Side-chain replacements in a minibinder against an ASCH domain protein

The surface this binder covers is almost all loop: two stretches of an ASCH domain-containing protein from Streptomycetaceae, each presenting a tyrosine, together with a tryptophan from a helix. The structures and outcomes described here are computed predictions, plausible but never measured.

The target sequence: MKALTVRQPWAGAIAHQTKCVENRSWKLPTKHEGARILIHAGAQPDRHAQVYGDHLDVYSAVVAVATIAGCHFDNGNQVCCSYWAQPNLYHWELADVVTLPEPVPAKGALGFWTPAEDLLAAVEQQLQAVTR

The starting binder, 93 residues long: DALAKAIMEKYGDNPLFKAAHRIRRFFKKRGESQAAAVLVRIMRFSAEGDFKQAYKLFKLFYKDVVKPNRDKLTEEVRENIAELEKLLEKAAQ

Folding the sequences together gives this model.
Amino acid sequence: MKALTVRQPWAGAIAHQTKCVENRSWKLPTKHEGARILIHAGAQPDRHAQVYGDHLDVYSAVVAVATIAGCHFDNGNQVCCSYWAQPNLYHWELADVVTLPEPVPAKGALGFWTPAEDLLAAVEQQLQAVTR
Amino acid sequence: DALAKAIMEKYGDNPLFKAAHRIRRFFKKRGESQAAAVLVRIMRFSAEGDFKQAYKLFKLFYKDVVKPNRDKLTEEVRENIAELEKLLEKAAQ
């Protein structure tokens, strides 16, 4: 299982505000299509972005688990998939988002990175609590 | 910002663009960059005459921003949102 680092407030919007896309300048690698991944809130925020809501001040922690269900390009000529979609970017489609009751601290890395075994175990424990 | 300014230089007397611009300024002043950017896109679709897309995007904005946060908006902003909805719905028909 891989992790993907996302800056706040976008990581919190995925976890708590039904944000169902990740806006990227490059196409999702096909090997990651359909993958279940950890959504990791990075150490640094997107400093020029704010969104209404709580839980947007969590840094350096896993906040959710999601499936990357697909990818499409938005050329900006029509309204695309959701409110969160930004034009002229690839939209990595997020499905089956499960928010962790408590964020699990972790350092991030660039791209899709491999979580340590103890991080995966801590996340799985949180997921068991949610499903009950 | 430059796009919003250019649109308002051309359409600033038009009630649709006045309402959208007031809403945009409210969100921009508060650092709500996603909402402000969406309002600029609504204005751009409207300036291009694509009122069906402008209204479609407005409905997404309403669902994701306005409904969940109605109590956090000023009365003035809520009035401008209601006016924008009315004008876009008419223009999109």

At the outset, the binder's Gln34, Val38, Leu60, Phe61, Asp64 and Val65, on helices 3 and 4, gather around target Tyr83. Its Phe45, Gln53, Lys56 and Leu57 cover target Val79, while its Phe27, Glu32, Asn69 and Lys72 meet target Tyr52. This design is the current lead until a variant improves on it, and only improving variants are carried forward.

1. Against the current lead, p.Gly31Trp is predicted to leave binding about the same. The loop glycine only grazes target Ala49 and Gln50, whereas the indole lies against target Tyr52. Binder Lys72 gains a hydrogen bond to that tyrosine, but Phe61 loses target Tyr83, so gains and losses may cancel.

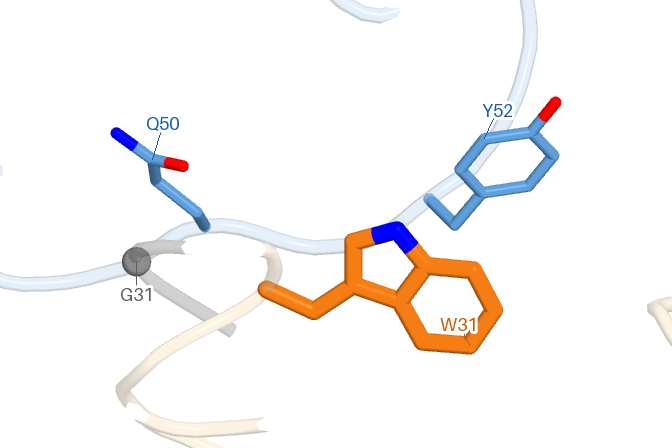
The p.Gly31Trp replacement, with the old residue gray, the new one orange, and target Gln50 and Tyr52 blue. The close-ups each come from a single predicted structure, whose polar contacts are dashed; only those that persist from model to model count as bonds in the text.

2. For p.Gln53Arg/p.Lys72Leu, predicted binding is far lower. Gln53, on helix 4, rests against target Gln78 and Val79 and hydrogen-bonds to the Val79 backbone, while loop residue Lys72 touches target Tyr52. The variant cannot be placed reliably on the target, so a poor fit of the longer, charged arginine is only a guess.

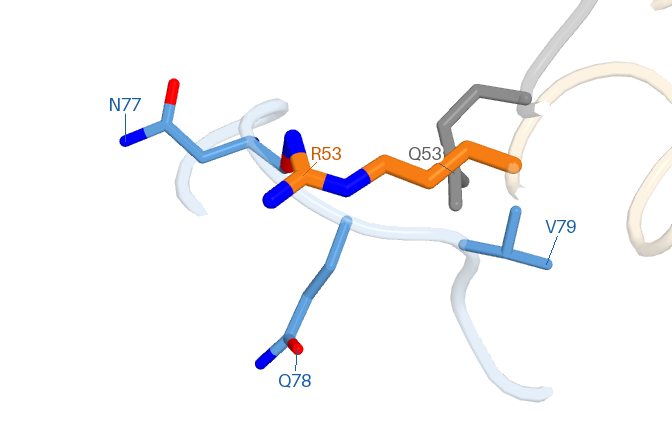
The p.Gln53Arg replacement beside target Asn77, Gln78 and Val79.

3. The sequence containing p.Phe27Met/p.Gln53Trp is expected to bind more loosely. Methionine on helix 2 gives up the phenylalanine's contact with target Tyr52. Tryptophan still covers target Gln78 and Val79 but lacks the glutamine's backbone hydrogen bond. New contacts, including binder Arg30 against target Tyr52 and a Lys56 bond to the target Val79 backbone, apparently fail to compensate.

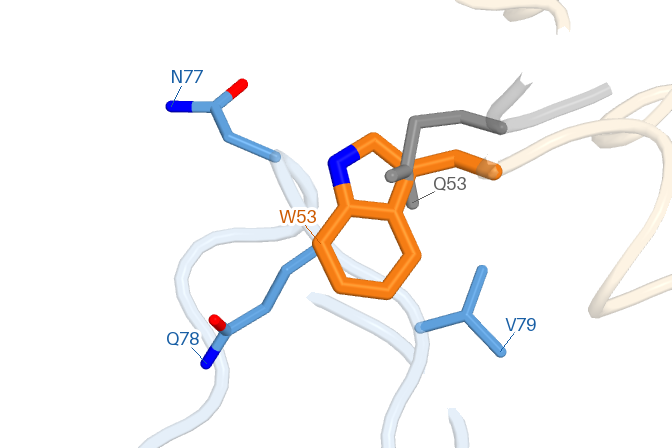
The p.Gln53Trp replacement with target Asn77, Gln78 and Val79.

4. The prediction for p.Leu57Asn/p.Leu60Tyr is severely impaired binding. These helix 4 leucines cover target Val79 and target Ser82 and Tyr83, respectively. No dependable arrangement emerges for the variant; asparagine may be too polar for the valine, or tyrosine too bulky for its space.

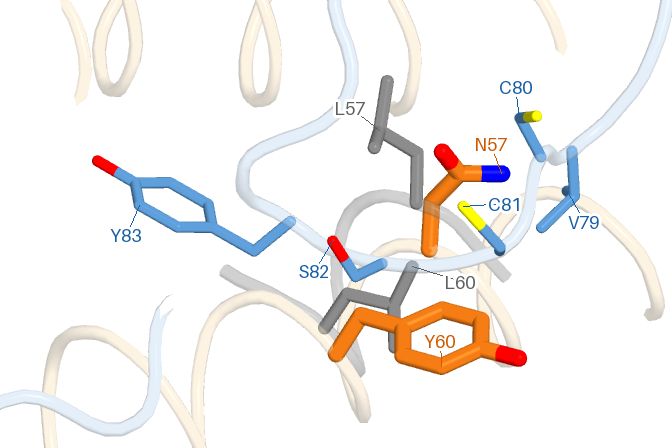
The p.Leu57Asn/p.Leu60Tyr pair along target Val79 to Tyr83.

5. All told, the p.Gln34His variant is modelled to bind more strongly, and it becomes the current lead. Like the glutamine, this helix 3 histidine nestles against target Trp10, Tyr83 and Trp84 and hydrogen-bonds to the Tyr83 backbone. A flat, rigid ring probably suits these aromatics better than a flexible amide. The gain comes even though binder Arg41 loses its bond to the target Gly76 backbone.

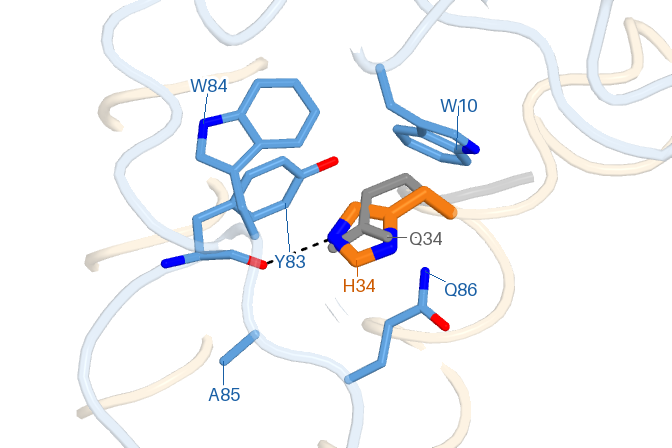
The p.Gln34His replacement among target Trp10, Tyr83 and Trp84.

6. With p.His34Arg/p.Leu60Asn, computed binding deteriorates sharply. Both original side chains touch target Tyr83, and the variant has no trustworthy binding geometry. Exchanging a compact ring and a hydrophobic chain for a long cation and a small amide plausibly dismantles the tyrosine's seat.

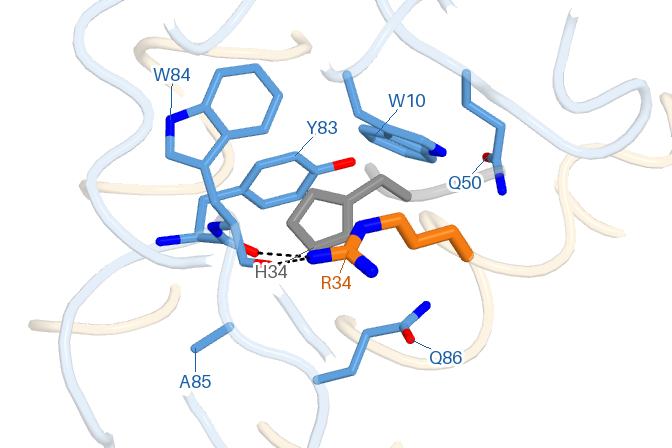
The p.His34Arg replacement near target Trp10, Tyr83 and Trp84.

7. Against the current lead, p.Lys72Leu is predicted to leave binding essentially unchanged. Leucine leans on target Tyr52 as lysine does, and binder Arg41 regains its bond to target Gly76. The charge seems dispensable, which points to Arg53 as the likelier problem in variant 2.

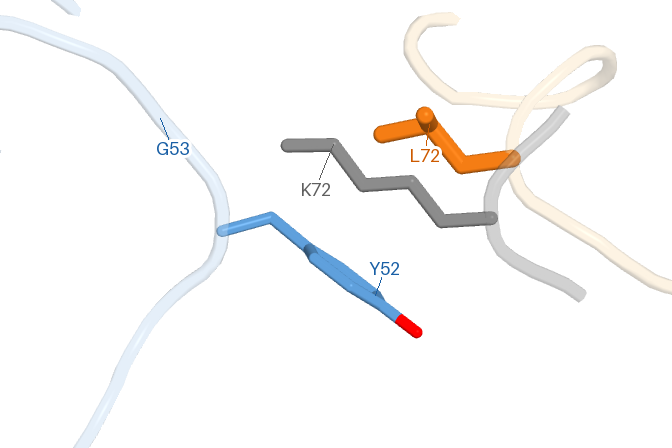
The p.Lys72Leu replacement beside target Tyr52 and Gly53.

8. For p.His34Asn/p.Phe45Leu, expected binding is much lower. Helix 3 loses both the ring against the target's aromatic cluster and the ring spanning target Asn77, Gln78 and Val79. Smaller side chains may fill these sites poorly, but the complex is too uncertain to show it.

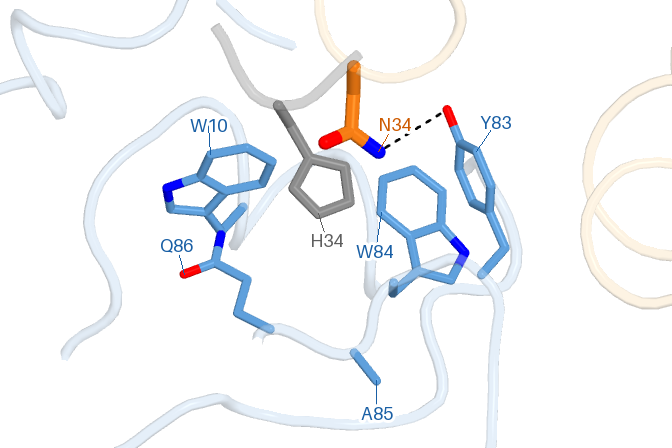
The p.His34Asn replacement with target Trp10, Tyr83 and Trp84.

9. The sequence containing p.Gly31Glu/p.Val65Ala is predicted to bind far more tightly and becomes the current lead. Glu31 keeps the backbone-to-backbone hydrogen bond that Gly31 by now makes with target Gln50, and Ala65 on helix 4 touches target Tyr83 as valine does. The contacts do not explain the gain. Replacing glycine might steady the loop, or alanine might ease crowding, but neither is tested alone.

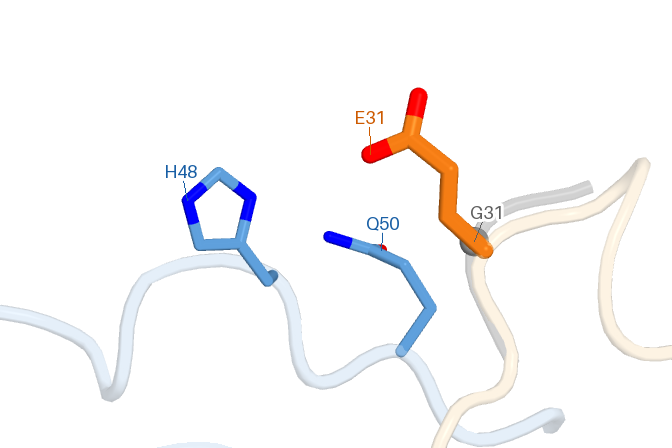
The p.Gly31Glu replacement near target His48 and Gln50.

10. The prediction for p.His34Gln/p.Asp64Glu is greatly impaired binding. Glutamine retains the histidine's contacts, Glu64 on helix 4 still meets target Tyr83, and binder Ser33 even adds contacts with target Ala49 and Gln50. None of this accounts for the drop, though it agrees with the earlier preference for histidine.

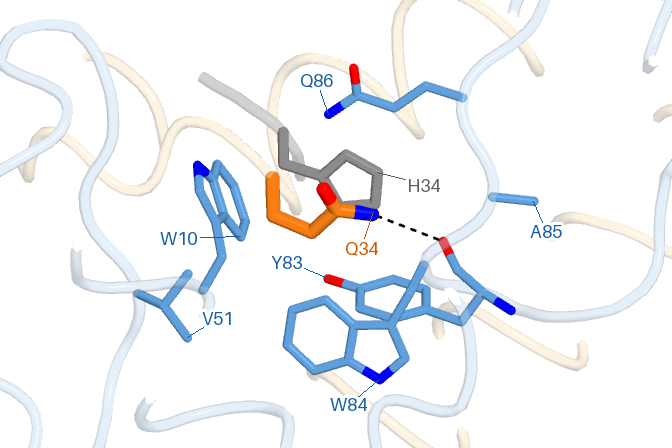
The p.His34Gln replacement beside target Trp10, Tyr83 and Trp84.

11. Overall, the p.His34Thr/p.Lys56Gly variant is computed to bind much more weakly. Threonine reaches target Tyr83 and Trp84 but loses Trp10 and the backbone hydrogen bond. Glycine scarcely reaches target Val79, which lysine covers, and may loosen helix 4. Binder residues 31 to 33 also lose contacts with target His48 and Gln50, although the Ala35 backbone gains a bond to target Tyr83.

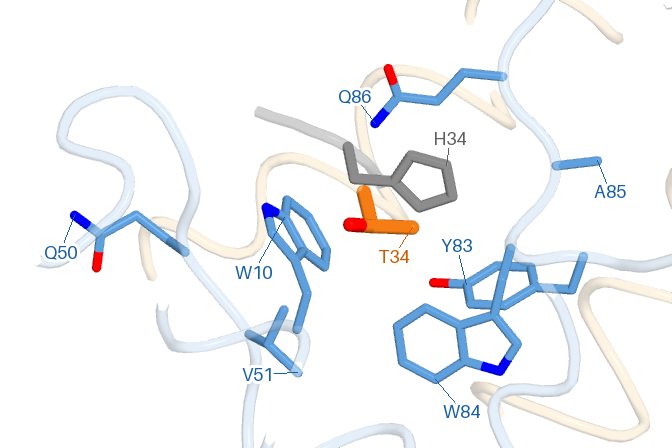
The p.His34Thr replacement among target Trp10, Tyr83 and Trp84.

12. With p.Asp64His, modelled binding deteriorates relative to the current lead. Either side chain touches target Tyr83, but binder Glu32 loses its contact with target Gln50. A short acid may fit best here, which would also be consistent with the glutamate in variant 10.

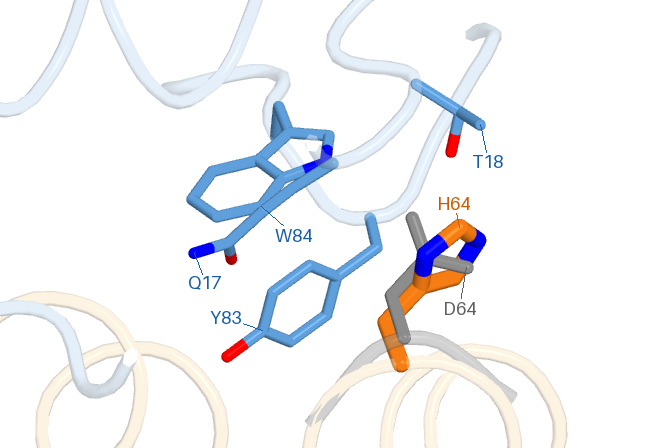
The p.Asp64His replacement with target Gln17, Thr18, Tyr83 and Trp84.

13. Against the current lead, p.Glu32Gln/p.Leu73Phe is predicted to make a better binder, and both loop replacements are kept. Gln32 lies against target Gln50 and Tyr52 as glutamate does, while Phe73 just brushes that tyrosine where leucine has no consistent contact. Either the lost charge or the added ring could be responsible.

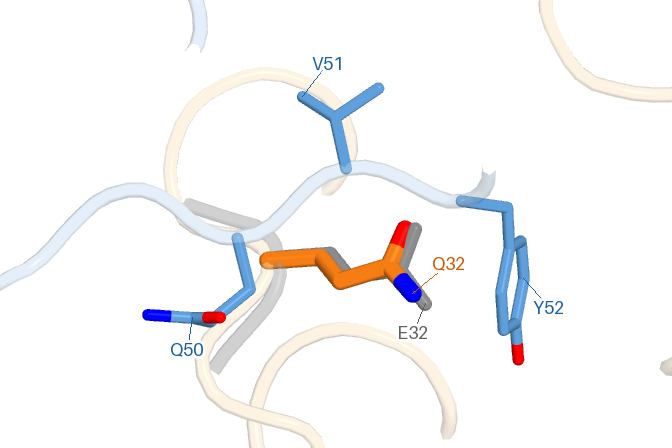
The p.Glu32Gln replacement alongside target Gln50, Val51 and Tyr52.

14. For p.Lys56Leu/p.Leu57Phe, predicted binding is lower. Both helix 4 positions still touch target Val79, but binder Phe45 and Gln53 no longer pack against it. The branched leucine or the larger phenylalanine may hold the valine away from its other partners.

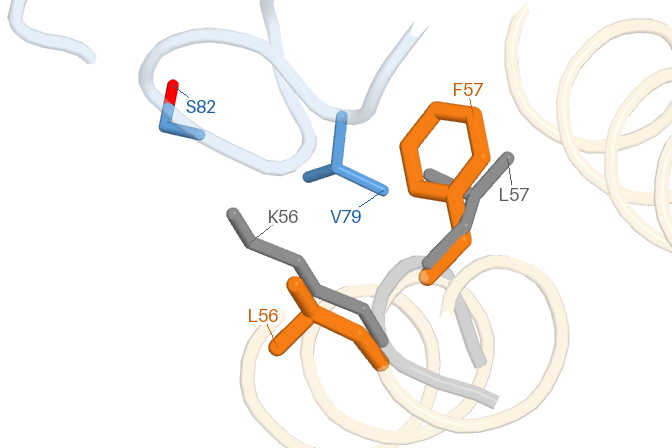
The p.Lys56Leu/p.Leu57Phe pair near target Val79 and Ser82.

15. The sequence containing p.Ala35Leu/p.Leu57Ala is expected to bind far more loosely. In the current lead, Ala35 on helix 3 skims target Tyr83 and Leu57 covers target Val79. The variant finds no reliable placement; crowding at the tyrosine and a gap at the valine are both possible.

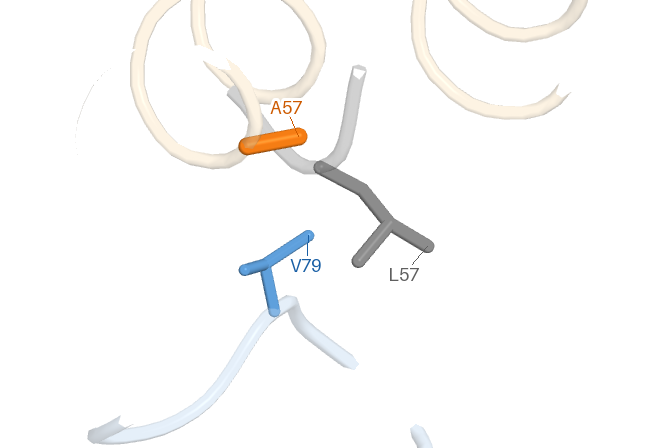
The p.Leu57Ala replacement beside target Val79.

16. The prediction for p.Phe45Arg/p.Asn69Gly is heavily impaired binding. Arginine trades the ring's packing across target Asn77 to Val79 for hydrogen bonds to the Gly76 and Asn77 backbone, while binder Arg41 and Arg44 lose theirs to target Gly76. Loop residue 69 also lets go of target Tyr52. The new bonds seem a poor exchange for these losses.

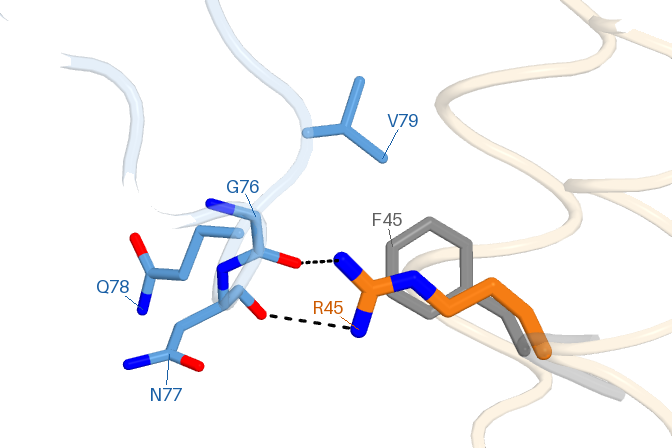
The p.Phe45Arg replacement along target Gly76 to Val79.

The best design is variant 13, which carries p.Gly31Glu/p.Glu32Gln/p.Gln34His/p.Val65Ala/p.Leu73Phe. It is predicted to bind far better than the starting binder, through a confidently modelled interface.

Its sequence: DALAKAIMEKYGDNPLFKAAHRIRRFFKKREQSHAAAVLVRIMRFSAEGDFKQAYKLFKLFYKDAVKPNRDKFTEEVRENIAELEKLLEKAAQ

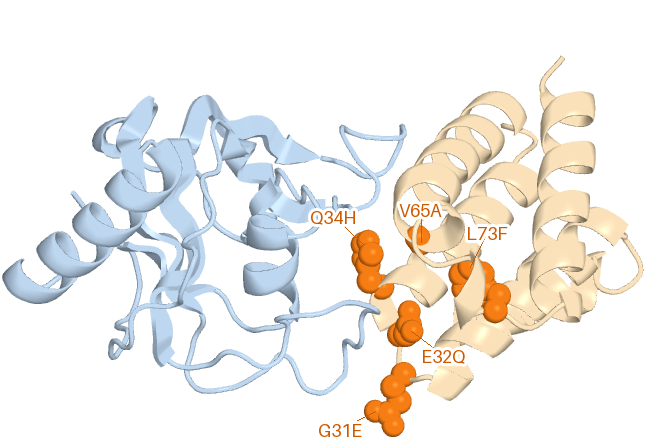
The final complex, with the target pale blue, the binder pale orange and the side chains that differ from the start as orange spheres.

The predictions favor a binder that fits closely around target Tyr83 and Val79 while hydrogen-bonding to the target's loop backbone. The clearest preference is histidine at binder position 34, which offers the aromatic cluster both a ring and a hydrogen bond. Binder Val38, Leu60 and Phe61 supply hydrophobic packing for the tyrosine, alongside the short Asp64. Around target Val79, the favored binder set is aromatic Phe45, hydrogen-bonding Gln53, long-chained Lys56 and aliphatic Leu57, with Arg41 and Arg44 bonding to target Gly76 nearby.

Binder Glu31 with a small Ala65, and neutral Gln32 with Phe73, are supported only as pairs. Near target Tyr52, tryptophan at binder position 31 or leucine at 72 brings no predicted gain. The predictions argue against giving up His34 or enlarging Asp64 and, less specifically because those replacements come in pairs, against changing the size or polarity of binder positions 45, 53, 56, 57 and 60.